# Substitutions in a nanobody against RadC

The target is the DNA repair protein RadC from a Deltaproteobacteria bacterium, possibly a single domain of it.

Target sequence: MEETVQRETTAIEIVKIQMVRDGSIEYGNKPISRPQELAELGLKLLKNADREMFILVCLNAKNFVNCIHLVAIGALDRTVVTPREVLKAALMSNAASIAFIHNHPSNDPQPSPEDVSMTKTLQKCADLFQIRVLDHVIVADDGRYESFAEKKIL

Starting nanobody, numbered sequentially along the chain: QVQLQESGGGLVQAGGSLRLSCAASGRLSDIRSIGWFRQAPGKEREFVATVNWRYGNTVYADFVKGRFTLSRDNAKNMVYLQMNSLKPEDTAVYYCGAQETDYGLELPNDYKYWGQGTQVTVSS

Computed backbone of the complex, before any changes:
């Protein structure tokens, strides 16, 4: 007996959208009040990392951290770190503001032109949703960091 | 180099309203937020409210509880604090401050520029 498939219809999936917890880190019950605190948070996640990582930090209106999302692991580029991927997490966490943290393979925290361009694009997109970009911090393993806010890039 | 000038303070009965104004001038492109703080005699400056200068997002201290509304008019470089349902404990000098980052929104030490203050006195 043979099953016949007639193609005037197709299945349309009905889906849910959910955030799923992927782990946790310990952090003080206090707001982020200076770039150094973002760098310290980043170092907890990036210490001894063997690869480049881009981290989204989602914050409430008073700059308390709601959650952290590891947006990209490995070589960073615009095909992985996109406004779509960043804002998906920010919107799902009900972020009032966001911050970015990443490291360089060279361990040099100096912003590249590509880092600046990416950050400005992300800022423009977040602004449309009334989500403030607090800062972008590039960290080195030894605790050095560069803050885009301090350098007036943002 | 940013200059801030407060106005609109005065004497009002409990339950009354006042509108404070902060006029901003100078190099405003460096400014991320403008906020209001208040200081009663013998006390430290206390955060009241702040607004993102470019996008209008606001943050209020918990004690405000909807009694105060912060707004901005970027065309006039003005920030307004509408204070309703005033209580005697709202009596203080109110200061307008501006900061160059969005860090430390509630912390006076993270605000770089300040006005000279305007007195608000709420009588019982």
């Amino acid at each position: 007996m043979e099953e016949t498939v007639q193609r005037e219809t197709t299945a349309i999936e009905i889906v849910k959208i959910q955030m799923v917890r992927d782990g946790s880190i310990e952090y003080g019950n206090k707001p982020i009040s200076r770039p150094q605190e973002l760098a310290e948070l980043g170092l907890k996640l990036l210490k001894n990392a063997d690869r480049e990582m881009f981290i989204l930090v989602c914050l409430n209106a008073k700059n308390f951290v709601n959650c952290i999302h590891l947006v990209a692991i490995g070589a960073l580029d615009r095909t992985v770190v996109t406004p779509r991927e960043v804002l998906k997490a920010a919107l799902m966490s009900n972020a009032a503001s966001i911050a970015f943290i990443h490291n360089h393979p060279s361990n040099d925290p100096q912003p590249s032109p590509e880092d600046v361009s990416m950050t400005k694009t992300l800022q423009k997109c977040a602004d449309l949703f009334q989500i403030r970009v607090l800062d972008h911090v590039i960290v080195a393993d030894d605790g050095r960091y560069e803050s885009f806010a301090e350098k007036k890039i943002l | 180099q940013v200059q801030l000038q407060e106005s609109g303070g005065g004497l009002v009965q409990a339950g009354g309203s006042l509108r404070l104004s902060c006029a901003a001038s100078g190099r405003l492109s460096d400014i991320r937020s403008i906020g209001w703080f208040r200081q009663a005699p013998g006390k430290e400056r206390e955060f009241v409210a702040t607004v993102n200068w470019r996008y209008g997002n606001t943050v209020y201290a918990d004690f405000v509880k909807g009694r105060f509304t912060l707004s901005r008019d970027n065309a006039k470089n003005m920030v307004y604090l509408q204070m309703n349902s005033l209580k005697p404990e709202d009596t203080a000098v109110y200061y307008c401050g501006a900061q160059e980052t969005d860090y430390g929104l509630e912390l006076p030490n993270d605000y770089k520029y300040w006005g000279q203050g305007t007195q608000v006195t709420v009588s019982s």

Everything said here about structures and binding comes from computer prediction, not from experiment.

## 1. Q99I and D102Y

In the binder's CDR3, Q99 has no lasting target contact, while D102 forms a salt bridge with target R132 and a backbone hydrogen bond to target N63. What do isoleucine and tyrosine do here?

Prediction: The calculation favors the mutant, which becomes the parent. Y102 gives up the salt bridge but keeps the backbone bond and packs against R132, while I99 makes no steady contact. Binder R54 gains a salt bridge with target D127, and binder E100 loses one with target K152. An aromatic ring may suit the arginine's flat guanidinium group, though neither substitution is tested alone.

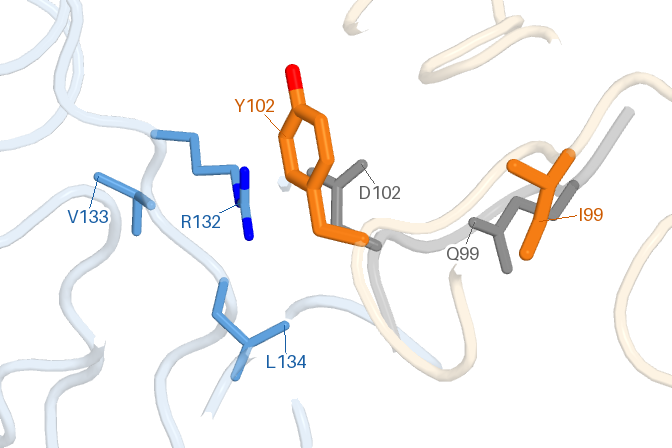
D102Y and Q99I near target R132, V133 and L134, with old side chains gray, new ones orange and target residues blue. Each close-up shows one of several predicted models, with close polar atoms joined by dashes; some don't hold up in repeat predictions, and the text doesn't count them.

## 2. Y55R and V59F

In CDR2, Y55 lies against target D127, Q130, I131 and R132, hydrogen bonding to D127 and the I131 backbone. V59 rests on target A61 and K62. How do arginine and phenylalanine compare?

Prediction: By the model, this mutant is far less likely to bind, and no reliable pose emerges. Arginine might be repelled by target R132, or phenylalanine might crowd the site that valine fills.

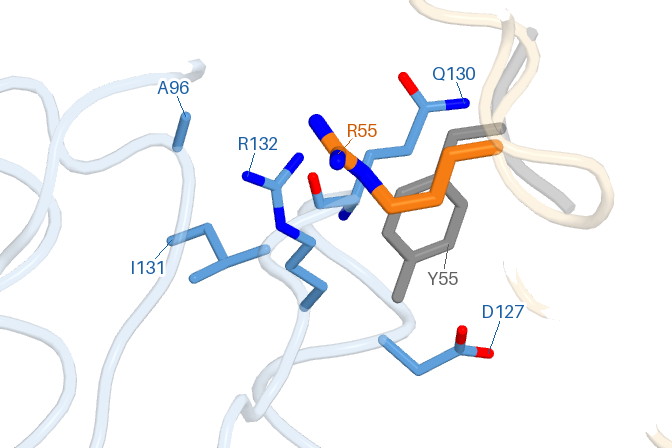
Y55R overlaid on the parent's pose, beside target D127, Q130, I131 and R132.

## 3. V59L and G104L

Binder V59 contacts target A61 and K62, and G104 in CDR3 only grazes target S33. What happens with leucine at both positions?

Prediction: The pair is strongly disfavored by the calculation, which cannot settle on a complex. Space may be tight at 59, or CDR3 may need glycine's backbone freedom at 104.

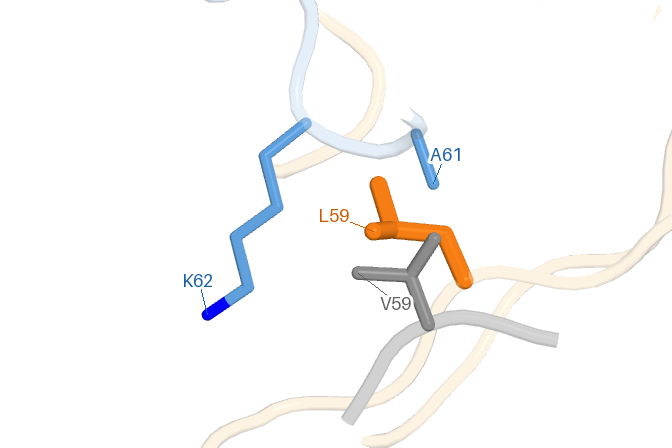
V59L beside target A61 and K62.

## 4. Y55Q, G104N and D110E

Binder Y55 covers the target patch around D127, G104 brushes target S33, and D110 in CDR3 forms a salt bridge with target R34. How does this polar trio fare?

Prediction: It is predicted to diminish binding, so the parent stays. Q55 preserves much of tyrosine's hydrogen bonding but no longer packs on I131, and N104 adds a hydrogen bond to the S33 backbone. E110 loses the salt bridge despite keeping the charge. The added bond probably fails to offset these losses.

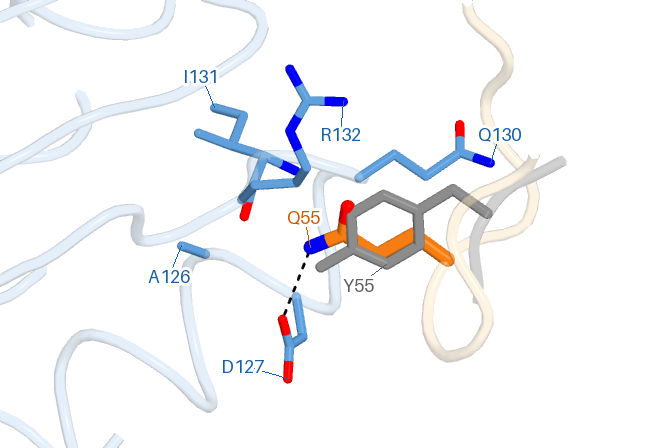
Y55Q among target D127, Q130, I131 and R132.

## 5. Y55F, Y103M and L107T

Binder Y55 hydrogen bonds to target D127. In CDR3, Y103 nestles among target I32, S33, R34, P35, L134 and D135, hydrogen bonding to D135, while L107 skims target S33 and R34. What follows from replacing all three?

Prediction: Modelled binding diminishes sharply, leaving no trustworthy pose. Neither phenylalanine nor methionine has a hydroxyl to offer an aspartate, a plausible cost, though L107T may also contribute.

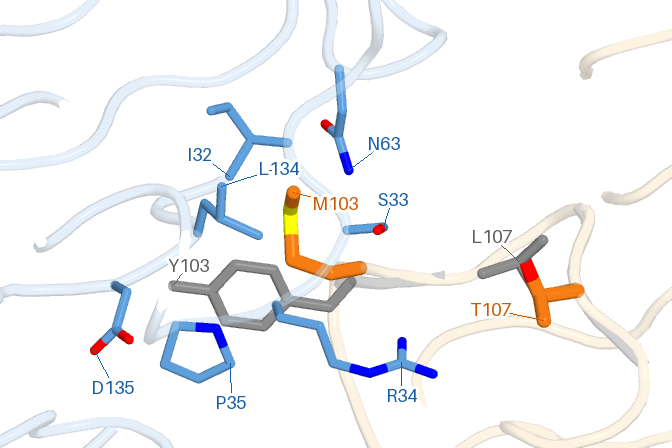
Y103M and L107T overlaid on the parent's pose, near target S33, R34, P35, L134 and D135.

## 6. Y102I and Y103F

Binder Y102 packs against target R132, and its neighbor Y103 hydrogen bonds to target D135. Can purely hydrophobic residues stand in for them?

Prediction: The calculation heavily disfavors the mutant and finds no convincing placement. F103 retains a ring but lacks the hydroxyl, and I102 lacks both. Either loss could be responsible.

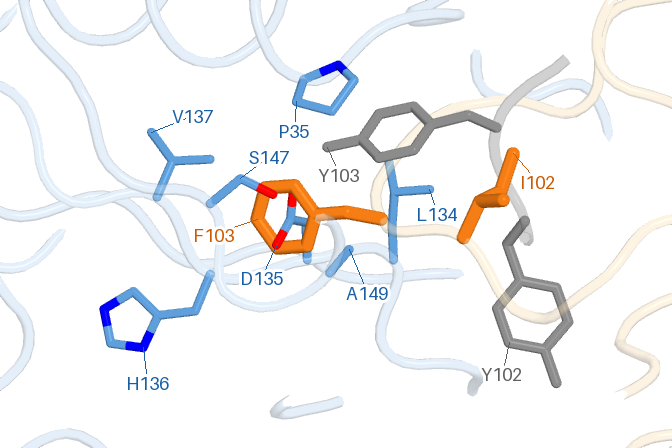
Y103F and Y102I overlaid on the parent's pose, near target P35, L134, D135 and A149.

## 7. E100D and Y102N

In CDR3, E100 makes only glancing contact with target K152, while Y102 leans on target R132. What is the effect of shortening both?

Prediction: Binding becomes much less likely in the model, and the pose is uncertain. Aspartate may fall short of K152, and asparagine offers far less packing surface than tyrosine.

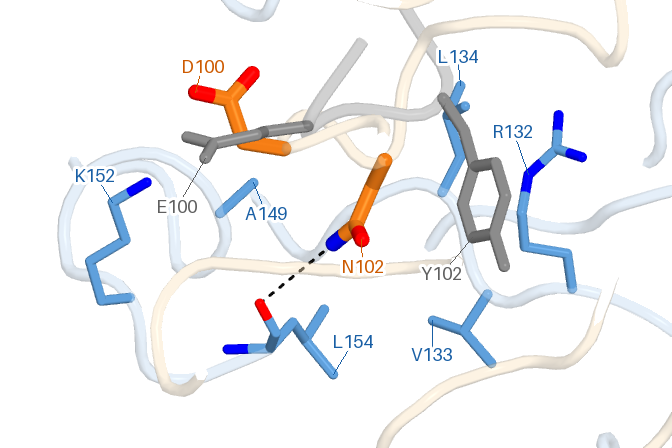
Y102N and E100D near target R132, L134 and K152.

## 8. N52E, R54K and E106D

In CDR2, N52 hardly reaches target R132, and R54 packs and forms a salt bridge with target D127. E106 in CDR3 pairs with target K62. How does the model respond to this set?

Prediction: The substitutions are predicted to boost binding, and all three pass into the new parent. E52 packs against R132 and forms a salt bridge with it, while K54 keeps the bridge to D127. D106 lets go of K62, and binder Y55 loses its bond to the target I131 backbone. The new charge pair may outweigh those losses, but its effect is not isolated.

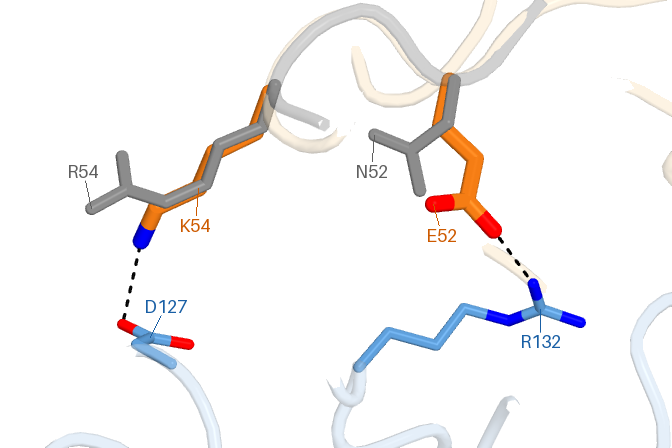
R54K and N52E beside target D127 and R132.

## 9. Y102N and D110N

Binder Y102 contacts target R132 and N63, and D110 pairs with target R34. What does asparagine do at both sites?

Prediction: This mutant is strongly disfavored by the calculation. N102 retains the backbone bond to N63 and still touches R132, but neutral N110 loses the salt bridge and merely grazes target S33. The missing charge, the smaller surface at 102 or both could explain the drop.

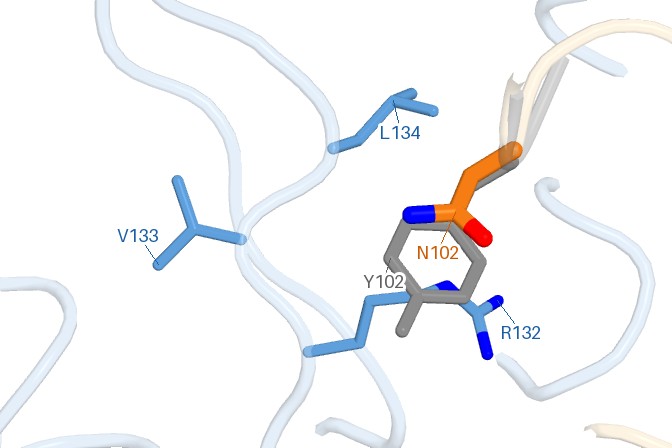
Y102N near target R132, V133 and L134.

## 10. Y102H and Y103N

Binder Y102 rests on target R132, and Y103 sits between target P35, L134 and D135. How do histidine and asparagine perform?

Prediction: The model rates binding far less likely and gives no dependable pose. Both replacements can hydrogen bond, but they probably lack tyrosine's reach and broad packing face.

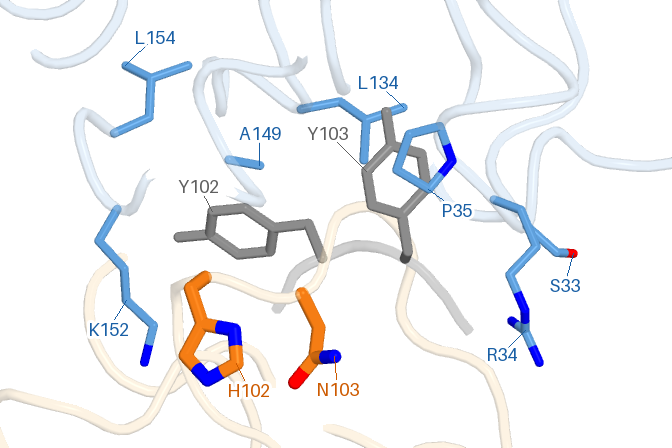
Y103N and Y102H overlaid on the parent's pose, near target S33, R34, P35 and L134.

## 11. K54R and Y102I

Binder K54 forms a salt bridge with target D127, while Y102 packs on target R132 and bonds through its backbone to target N63. What comes of arginine and isoleucine here?

Prediction: A large loss of binding is predicted. R54 maintains the salt bridge, and I102 packs on target R132 and L134 but loses the N63 bond. Since earlier parents carry R54, the branched, nonaromatic residue at 102 is the likelier cause.

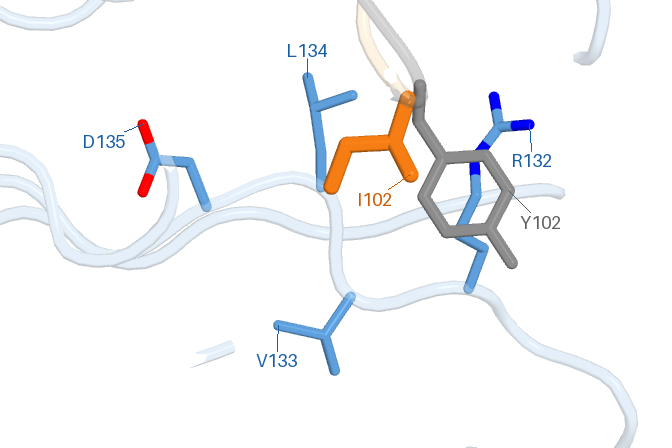
Y102I near target R132, L134 and D135.

## 12. N57E and Y102E

In CDR2, N57 just brushes target Q130, while binder Y102 lies against the positively charged target R132. What do two glutamates bring?

Prediction: The calculation disfavors them by a wide margin. E57 packs on target A61, and E102 forms a salt bridge with R132 but loses the backbone bond to target N63. The salt bridges from binder D62 to target K62 and binder D110 to target R34 also disappear. Charge pairing at 102 apparently cannot make up for the wider rearrangement.

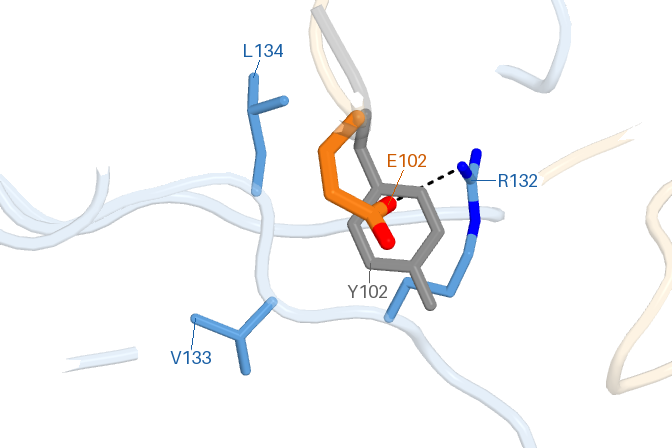
Y102E beside target R132, V133 and L134.

## 13. Y102N and L105F

Binder Y102 packs on target R132, and L105 in CDR3 lightly touches target A61 and R132. What if the aromatic ring moves from 102 to 105?

Prediction: The mutant is much less likely to bind, by the model, with no well-defined complex. Every mutant carrying Y102N so far fares poorly, which casts suspicion on it, although F105 could also be too bulky.

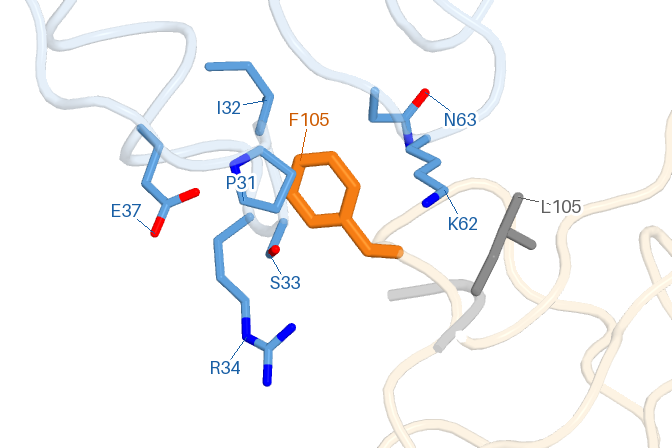
L105F overlaid on the parent's pose, near target S33, R34, K62 and N63.

## 14. Y55Q and Y103V

Binder Y55 hydrogen bonds to target D127 and Y103 to target D135, each packing against the surrounding residues. Can glutamine and valine fill these roles?

Prediction: Together they are expected to diminish binding greatly, and the model cannot place the nanobody with confidence. Q55 still allows a pose in mutant 4, so short, nonpolar V103 may be the larger problem.

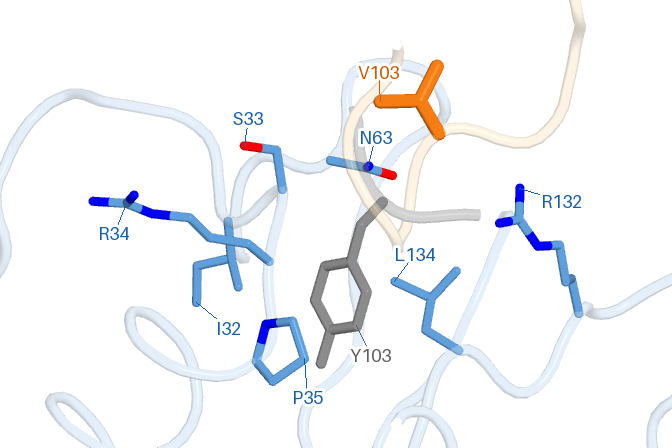
Y103V near target I32, S33, R34, P35 and L134.

## 15. Y55S, Y103E and L107F

Binder Y55 and Y103 pack around target D127 and D135 respectively, and L107 skims target S33 and R34. How does this combination compare with the parent?

Prediction: It is heavily disfavored by the calculation, with no credible pose. Serine removes most of the packing surface at 55, and glutamate at 103 would bring a negative charge near D135. The role of F107 is unclear.

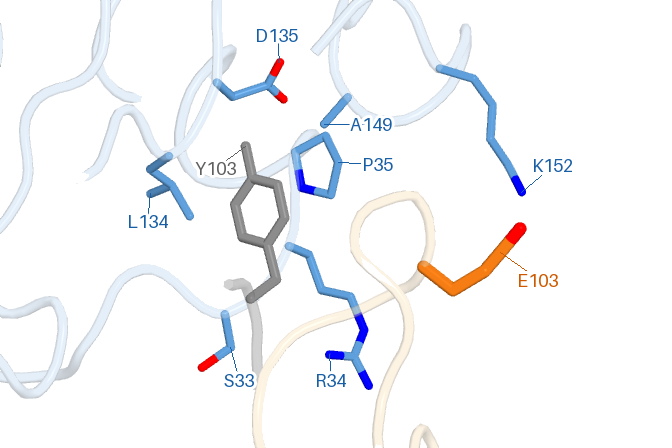
Y103E overlaid on the parent's pose, near target R34, P35, L134 and D135.

## 16. S33N and K112D

Neither the binder's own S33, in CDR1, nor K112, in CDR3, makes a lasting target contact. What happens when they become asparagine and aspartate?

Prediction: The mutant is more likely to bind, by the model, and becomes the parent. N33 only grazes target R132 and D112 makes no steady contact, but the pose shifts. Binder T101 gains a hydrogen bond to target K152, and binder R32 bonds to the target L134 backbone while nearing the like-charged R132. Binder Y102 loses its bond to target N63, and binder D62 its salt bridge with target K62. The substitutions' own contacts do not explain the gain, which may be indirect.

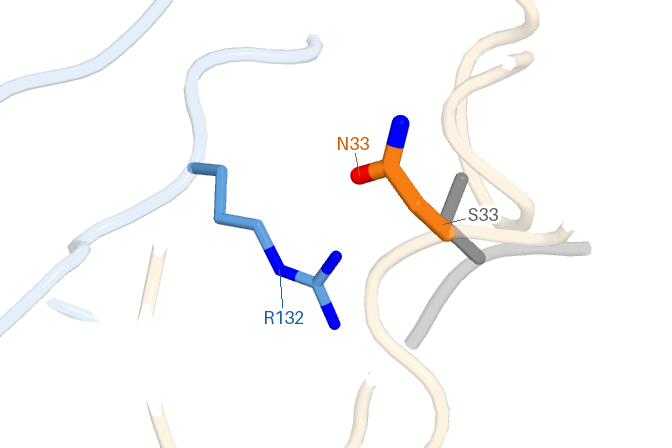
Binder S33N beside target R132.

## The resulting design

Mutant 16 is the best overall, strongly favored over the start and with a confidently predicted interface. It carries S33N, N52E, R54K, Q99I, D102Y, E106D and K112D.

Final sequence: QVQLQESGGGLVQAGGSLRLSCAASGRLSDIRNIGWFRQAPGKEREFVATVEWKYGNTVYADFVKGRFTLSRDNAKNMVYLQMNSLKPEDTAVYYCGAIETYYGLDLPNDYDYWGQGTQVTVSS

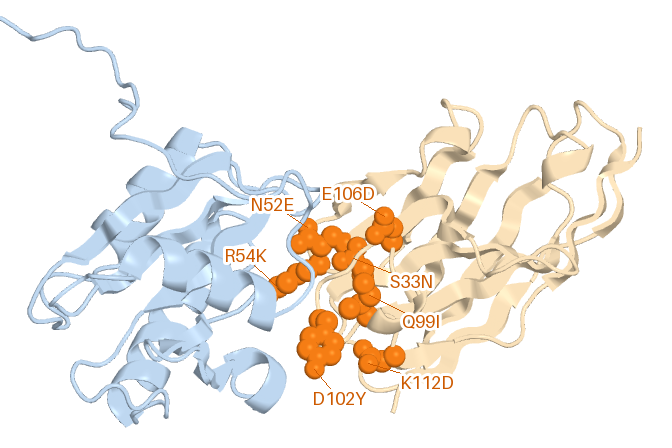
The whole final complex, with the target pale blue, the binder pale orange and side chains that differ from the start as orange spheres.

## What does this target want from a binder?

The predictions favor tyrosines at binder positions 55, 102 and 103. Y103 packs against target I32 through P35, L38, L134 and D135, and hydrogen bonds to D135, S33 and N63. Y55 covers target D127 and Q130 through R132, bonding to D127. In the final pose, Y102 moves from target R132 to R34, P35 and E150, bonding to E150. Each offers a broad ring with a polar tip.

Around them, the model favors complementary charges: binder K54 with target D127, binder E100 with target K152, and binder D110 with target R34. Binder R32 and T101 add hydrogen bonds, while N57, V59 and L105 pack along target A61 through N63. Binder E52 is retained, but its salt bridge is absent from the final pose.

The calculation disfavors every mutant that replaces one of the three tyrosines, enlarges V59, or alters G104 or D110. These substitutions always come in combination, so the repeated pattern at the tyrosines is firmer evidence than any single result.